The target was a CASTOR ACT domain-containing protein from Campylobacterales, and the sequence used may represent a single domain of it.

Target sequence: MNLKLCNETFIIKRVDKNLKINLNNNIFCIVNEFDCLSLIEFASEHNTDKLKFRAFYIDNIFDFSQSGVLFEVLKPLKENNISVLVISAFSRDYIFVNELDYENAKNILKV

The binder was a nanobody (VHH) of 121 residues, with this starting sequence: QVQLVESGGGLVQAGGSLRLSCTASGYTGTFLQMAWYRQAPGKERELVAAITAGGNTKYADSVKGRFTISRDNTKNTVSLQMDSLKPEDTAVYYCNAIPWRPGSVTLEDFWGQGTQVTVSS

In silico complex, binder last:
Amino acid sequence: MNLKLCNETFIIKRVDKNLKINLNNNIFCIVNEFDCLSLIEFASEHNTDKLKFRAFYIDNIFDFSQSGVLFEVLKPLKENNISVLVISAFSRDYIFVNELDYENAKNILKV
Amino acid sequence: QVQLVESGGGLVQAGGSLRLSCTASGYTGTFLQMAWYRQAPGKERELVAAITAGGNTKYADSVKGRFTISRDNTKNTVSLQMDSLKPEDTAVYYCNAIPWRPGSVTLEDFWGQGTQVTVSS
């Protein structure tokens, strides 16, 4: 398993379902939920949100049957009370943590 | 719903100590982060200290070495031990908690009503 680090810092926000959003370089992910849009964006100096996230990722290119790999990452984080958000995309699984937990998470995962 | 109840504020002389406490009710999970903010008259609200469920902390530069944040995840309580208090620490202190549930994303946080801390010369 090859666990890698994102250099970027992210914010996560909920926006109105009717808001028109143009996909651009600042948007990492949009989830169209039943009652809202959930956005993951790259953080910038204009973001005044209190909560920022850092991320790890696992390359999953063309192997959707590897069910145990993500668990091997998530189990030690859960055991150490590190809250996570996971986005499983076509190429990678992304694991987001509170930026305050990032260094502890790196130590736990030995990365 | 979620209610944050603060206690421990008051009047204290410079160099003294206070311990603030905040207990959250109405939430069955573990909060992603709990924190203390403060707001002095005529100033913007500022972060004083934050602590994650895993125990990782952040402090404002102005309070490092004097204040200690801690939490009890089983009681959903966050505390702020404030030592070596200065008149500049005079403010209303607010408890903040950010919920987290597996499989959900939320950025809505909860706030207490605030407790006054006054540090006299």
């Amino acid at each position: 398993m090859n666990l890698k680090l994102c250099n970027e810092t992210f914010i996560i926000k909920r926006v109105d379902k009717n808001l028109k959003i143009n996909l651009n370089n600042n948007i990492f992910c949009i989830v169209n939920e039943f009652d809202c849009l959930s956005l993951i964006e790259f953080a910038s100096e204009h973001n005044t949100d209190k909560l920022k996230f850092r991320a790890f990722y696992i390359d999953n290119i063309f192997d959707f049957s590897q069910s145990g790999v993500l668990f091997e990452v998530l189990k030690p984080l859960k055991e150490n009370n590190i809250s996570v958000l996971v986005i499983s995309a076509f190429s990678r699984d992304y694991i987001f943590v509170n930026e305050l937990d990032y260094e502890n998470a790196k130590n736990i995962l030995k990365v | 719903q979620v209610q944050l109840v603060e206690s421990g504020g008051g009047l204290v002389q410079a160099g003294g100590s206070l311990r603030l406490s905040c207990t959250a009710s109405g939430y069955t999970g573990t909060f992603l982060q709990m924190a203390w903010y403060r707001q002095a008259p005529g100033k913007e609200r500022e972060l004083v200290a934050a602590i994650t469920a895993g125990g990782n902390t952040k402090y404002a530069d102005s309070v490092k070495g004097r204040f200690t944040i801690s939490r009890d995840n089983t009681k959903n309580t966050v505390s702020l031990q404030m030592d070596s208090l200065k008149p500049e620490d005079t403010a209303v202190y607010y408890c903040n908690a950010i919920p987290w549930r597996p499989g959900s994303v939320t950025l809505e946080d909860f706030w207490g009503q605030g407790t006054q801390v006054t540090v006299s010369s």

Residues are numbered sequentially along each chain, without an antibody numbering scheme. The site on the target combined strand residues (including Arg14, Phe53, Leu85 and Asn98), loop residues (including Leu51 and Asn81 to Val84) and helical residues (including Leu100, Asp101 and Asn104). The nanobody met it with all three binding loops, CDR1 to CDR3.

All structures and binding effects described here were predicted, not measured. Each mutant was compared with its parent, the best design up to that point.

## Mutant 1: Gly54 to Ala

Changing Gly54 to Ala in CDR2 was predicted to be advantageous. Glycine made a hydrogen bond between its backbone and that of target Asn81. Alanine kept this bond and also packed against Asn81, so its methyl group may have improved the fit or steadied the loop. Ala54 was carried forward.

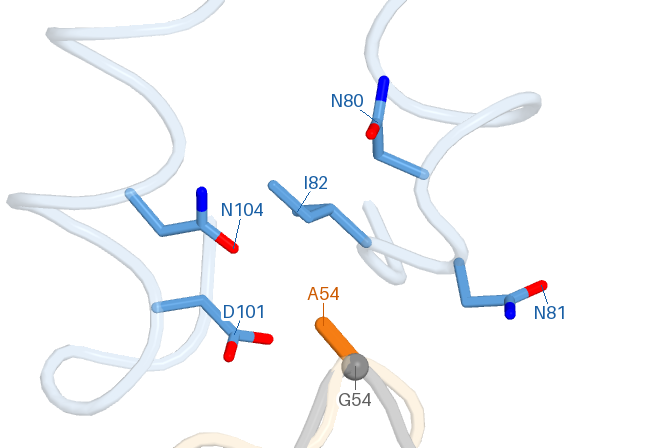
Gly54 to Ala near target Asn81, Ile82 and Asp101, with the old residue in gray, the new one in orange and target residues in blue. Only one of the repeated predictions is pictured each time, with dashes for its possible hydrogen bonds; some don't hold up in repeat predictions, and the text doesn't count them.

## Mutant 2: Ala54 to Asn

The replacement of Ala54 with Asn was expected to reduce affinity. Both contacts with target Asn81 disappeared. Asparagine instead lay against target Ile82 and formed hydrogen bonds to the target's Asn80 backbone and Asn104. These bonds may not have repaid the cost of fitting a larger amide here and stripping it of water. Ala54 stayed.

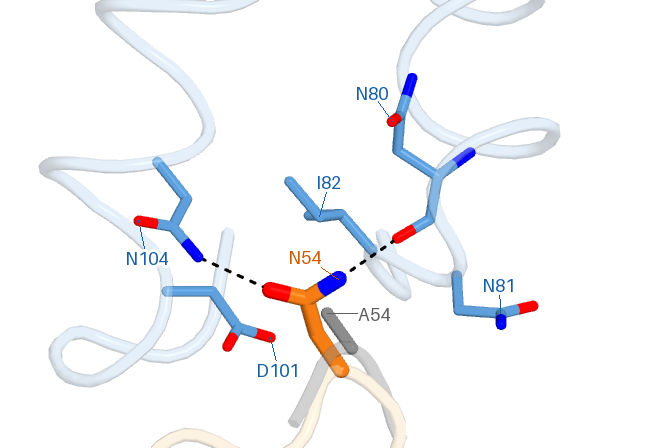
Ala54 to Asn, with target Asn80, Asn81, Ile82 and Asn104.

## Mutant 3: Trp100 to Phe

In CDR3, Trp100 to Phe was predicted to be tolerated. Tryptophan rested against target Ser83, while phenylalanine touched both Ser83 and Val84. The smaller ring appeared sufficient to cover this part of the target loop, but it offered no advantage and was not adopted.

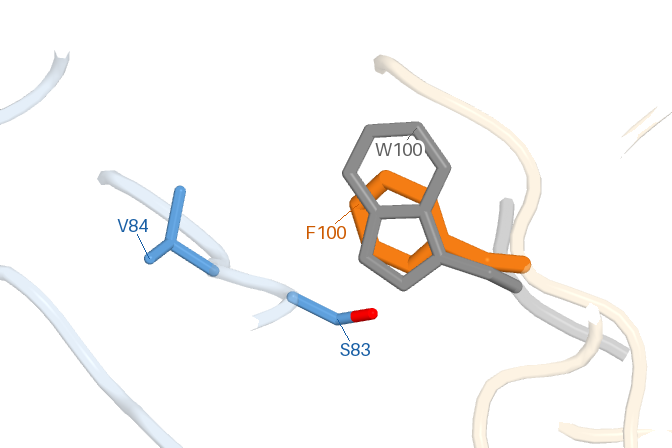
Trp100 to Phe beside target Ser83 and Val84.

## Mutant 4: Asn56 to Leu

The CDR2 replacement Asn56 to Leu was predicted to be severely damaging. Asparagine made a hydrogen bond to target Asp101 and packed against target Asn104; leucine exchanged both for contact with target Leu100. A leucine side chain cannot donate a hydrogen bond, so it probably left the Asp101 carboxylate short of a partner, a loss that hydrophobic contact did not offset. Asn56 was retained.

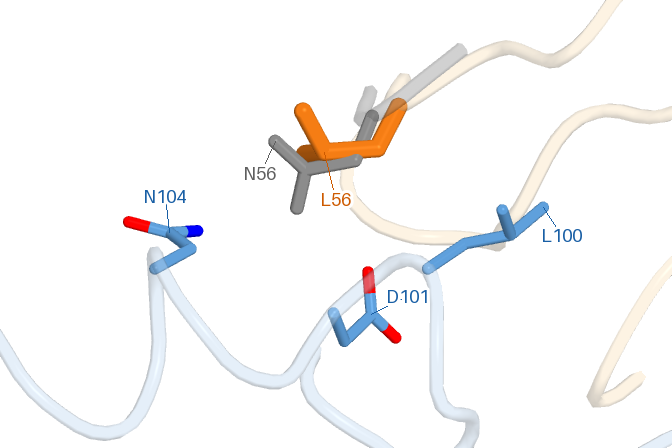
Asn56 to Leu, with target Leu100, Asp101 and Asn104.

## Mutant 5: Leu32 to Trp

Changing Leu32 to Trp in CDR1 was expected to enhance affinity. Leucine had reached only target Phe53. Tryptophan spread across target Leu51, Phe53, Ser83, Val84 and Leu85, and its backbone formed a hydrogen bond to target Asn98. The broad indole ring probably filled a largely hydrophobic patch that leucine was too small to cover. Elsewhere, binder Gln33 gained contact with target Leu51, and binder Tyr37 and Asn96 with target Lys50. This mutant became the parent.

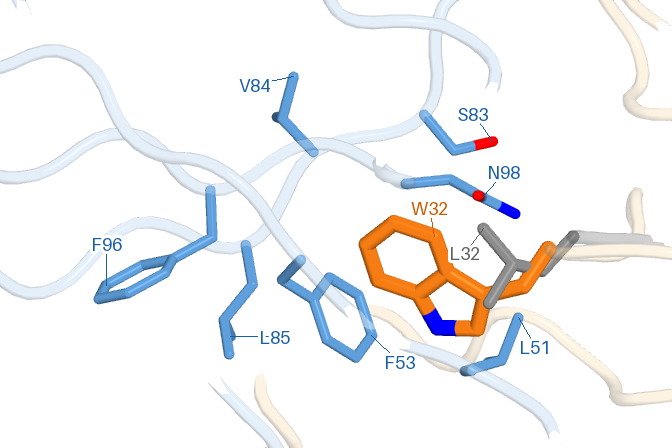
Leu32 to Trp among target Leu51, Phe53, Ser83, Val84, Leu85 and Asn98.

## Mutant 6: Thr106 to Ser

Predicted affinity was essentially unchanged by Thr106 to Ser in CDR3. Serine preserved the hydrogen bonds to target Glu33 and Ser38 but lost the packing against target Arg14. Both residues carry a hydroxyl group, and the extra methyl of threonine seemed to add little. The parent was kept.

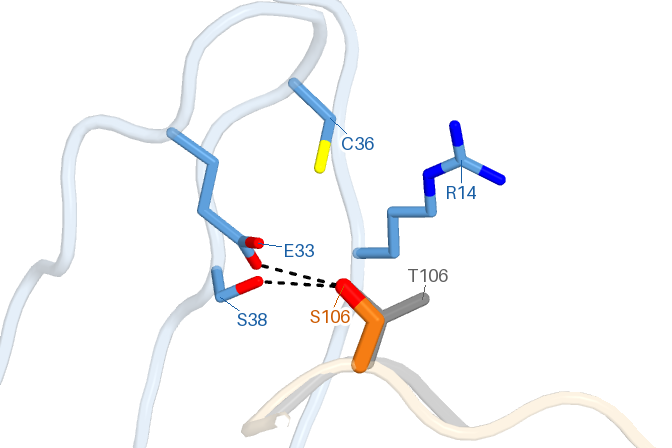
Thr106 to Ser, with target Arg14, Glu33 and Ser38.

## Mutant 7: Phe31 to Tyr and Ile98 to Asn

Together, Phe31 to Tyr in CDR1 and Ile98 to Asn in CDR3 were predicted to be advantageous. Phenylalanine had only grazed target Ser83, whereas tyrosine bonded to it through its own backbone. At binder position 98, isoleucine touched target Lys50 and Leu51, and asparagine kept only Leu51.

The framework contacts also shifted. Binder Tyr37 and Asn96 left target Lys50, and binder Tyr37 and Leu47 formed hydrogen bonds with target Asp49. This mutant alone could not show which replacement was responsible for the gain, and both were carried forward.

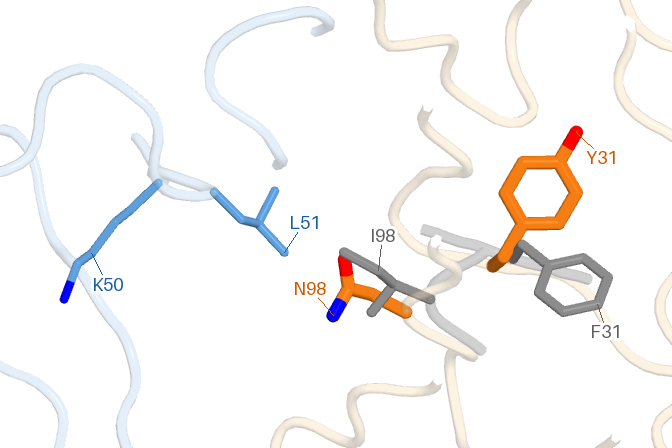
Ile98 to Asn and Phe31 to Tyr, with target Lys50 and Leu51.

## Mutant 8: Trp100 to Phe

On the new parent, Trp100 to Phe was again predicted to be tolerated. Tryptophan now made a hydrogen bond to the backbone of target Val84 as well as touching Ser83. Phenylalanine, which lacks the indole NH, lost the bond but packed against both residues, apparently an even exchange. Trp100 remained.

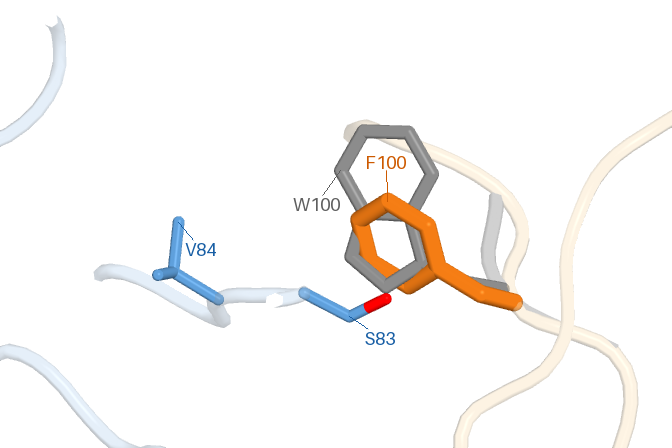
Trp100 to Phe, with target Ser83 and Val84.

## Mutant 9: Thr106 to Ser

Repeating Thr106 to Ser had no clear effect on expected affinity. This time serine formed a hydrogen bond to target Arg14, in place of threonine's packing on that residue and its bonds to target Glu33 and Ser38. A small hydroxyl side chain seemed able to find alternative partners on this polar surface. Threonine was kept.

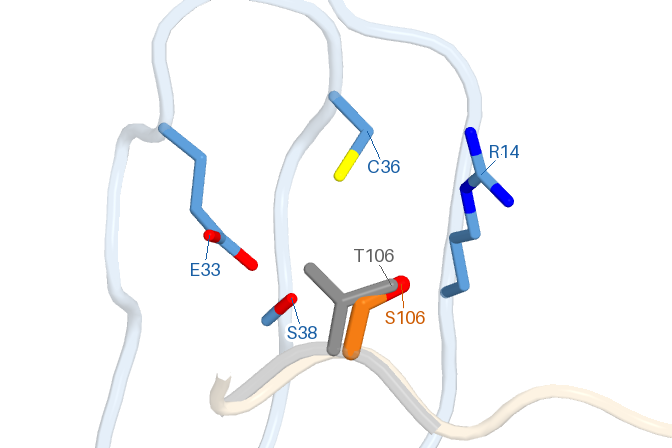
Thr106 to Ser near target Arg14, Glu33, Cys36 and Ser38.

## Mutant 10: Asn98 to Ile

Reverting binder Asn98 to Ile was predicted to be neutral. Either side chain lay against target Leu51, although binder Leu107 traded that same target residue for Phe53. Because Tyr31 was still present, the result suggested that the gain in mutant 7 owed more to Phe31 to Tyr. The parent kept Asn98.

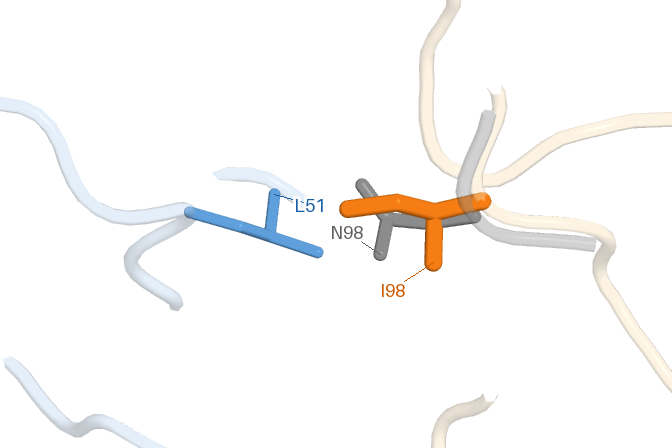
Binder Asn98 to Ile beside target Leu51.

## Mutant 11: Trp32 to Leu

The reversion Trp32 to Leu was expected to reduce affinity. In the parent, tryptophan contacted target Phe53, Ser83, Val84, Leu85 and Val97, with a backbone hydrogen bond to target Asn98. Leucine held only Phe53, and binder Tyr31 and Leu47 also lost their backbone bonds to the target. This supported the view that the large ring anchored the surrounding interface, and Trp32 stayed.

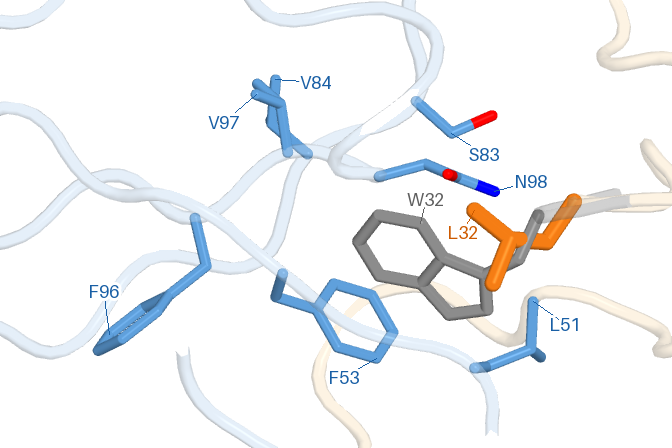
Trp32 to Leu, with target Phe53, Ser83, Val84, Val97 and Asn98.

## Mutant 12: Trp32 to Leu and Trp100 to Phe

Combining Trp32 to Leu with Trp100 to Phe was predicted to be damaging. Leucine again touched only target Phe53. Phenylalanine gave up the hydrogen bond to target Val84 and packed along Ser83, Val84 and Leu85. Given the single mutants, the loss most likely came from position 32, and a ring at binder position 100 could not make up for it. Neither replacement was kept.

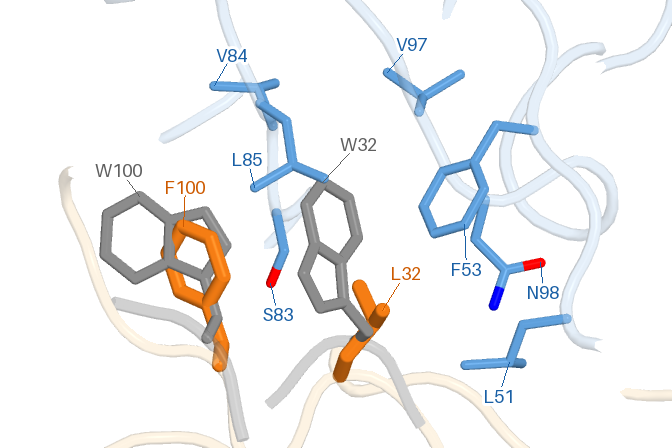
Trp32 to Leu and Trp100 to Phe, with target Phe53, Ser83, Val84 and Leu85.

## Mutant 13: Glu108 to Asp

Shortening Glu108 to Asp in CDR3 was predicted to be tolerated. Glutamate had formed a salt bridge with target Arg14 in the starting design, but it had no persistent target contact in this parent, and neither did aspartate. That probably explained why side-chain length made little difference. The parent was unchanged.

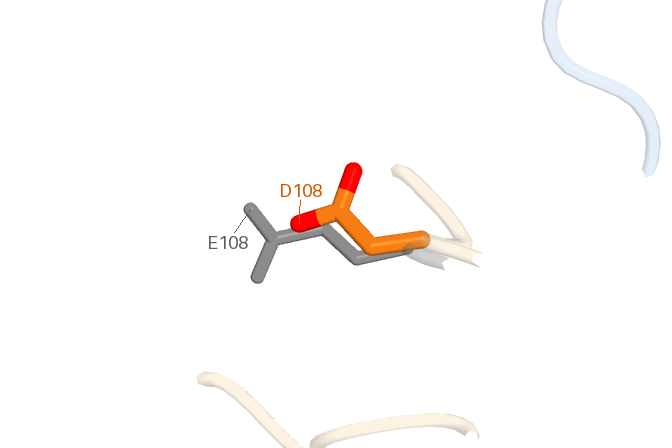
Glu108 to Asp, with no target residue close enough to be shown.

## Mutant 14: Thr57 to Tyr and Ser104 to Val

The pair Thr57 to Tyr in CDR2 and Ser104 to Val in CDR3 left expected affinity about where it was. Both residues at position 57 merely brushed target Leu100. Serine had marginal contact with target Glu33 and Leu85, and valine with Leu85 alone. The added bulk at these peripheral positions made no firm contact, and neither replacement was adopted.

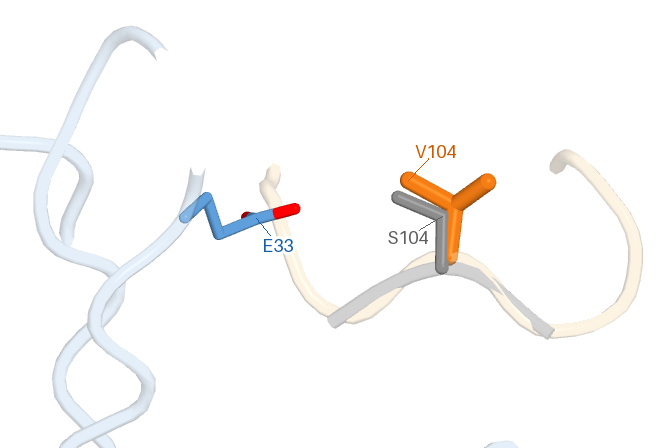
Ser104 to Val near target Glu33.

## Mutant 15: Pro99 to Arg

A reduction in affinity was expected from Pro99 to Arg in CDR3. Neither residue made lasting contact with the target, so the effect was probably indirect. Proline restricts the backbone, and its removal may have let the loop rearrange. Consistent with this, binder Arg101 gained a salt bridge to target Asp35 but also approached the like charge of target Arg14, while binder Tyr31, Trp32 and Leu47 lost their backbone hydrogen bonds to the target. Pro99 was retained.

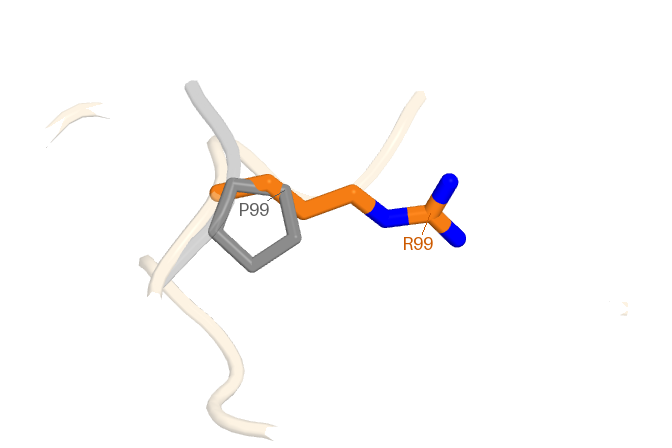
Pro99 to Arg, with no target residue near enough to appear.

## Mutant 16: Ala54 to Thr

The replacement Ala54 to Thr was predicted to be tolerated. Threonine lost the backbone hydrogen bond to target Asn81, but packed against that residue and bonded to target Asp101. Unlike asparagine, it thus stayed in touch with Asn81, which may explain their different outcomes. Ala54 was kept.

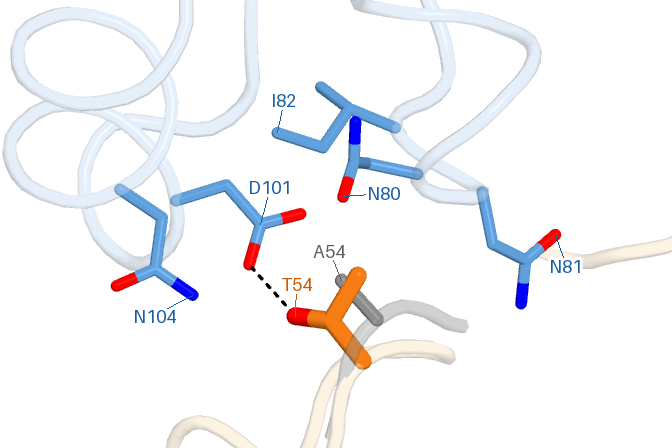
Ala54 to Thr, with target Asn81, Ile82 and Asp101.

## The final design and what the target wants

The best design was mutant 7, which carried Phe31 to Tyr, Leu32 to Trp, Gly54 to Ala and Ile98 to Asn. It was predicted to bind far better than the starting nanobody, and its interface was modelled with confidence.

Final sequence: QVQLVESGGGLVQAGGSLRLSCTASGYTGTYWQMAWYRQAPGKERELVAAITAAGNTKYADSVKGRFTISRDNTKNTVSLQMDSLKPEDTAVYYCNANPWRPGSVTLEDFWGQGTQVTVSS

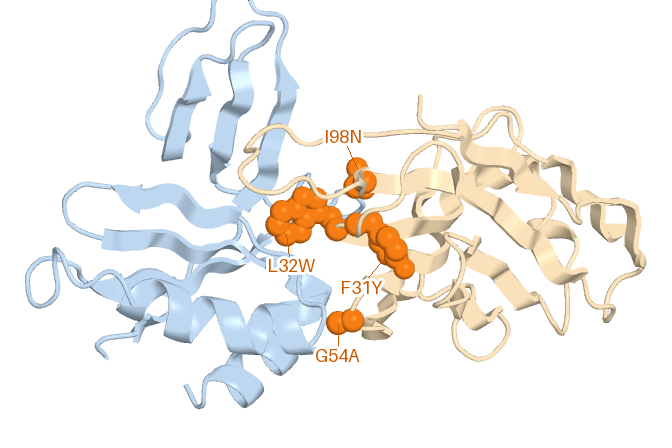
The final complex, with the target in pale blue, the binder in pale orange and side chains that differ from the start as orange spheres.

The predictions favored a large aromatic side chain at binder position 32, where tryptophan covered the target patch around Phe53, Val84 and Leu85. They also favored a hydrogen-bond donor at position 56 for target Asp101, and a compact residue, alanine or threonine, at position 54 beside target Asn81. Tyrosine appeared preferable at position 31, although the contacts did not explain why: its backbone bond to target Ser83 vanished in mutants 14 and 16 without penalty. Binder Gln33, Tyr37, Leu47, Thr52, Lys58, Val105 and Leu107 also contributed contacts but were never varied.

CDR3 was more permissive, accepting Asn or Ile at position 98, Trp or Phe at 100, Thr or Ser at 106, and Glu or Asp at 108. The binder replacements that the predictions argued against were shrinking Trp32 to Leu, placing Asn at position 54, exchanging Pro99 for Arg and, above all, trading the polar Asn56 for a hydrophobic leucine.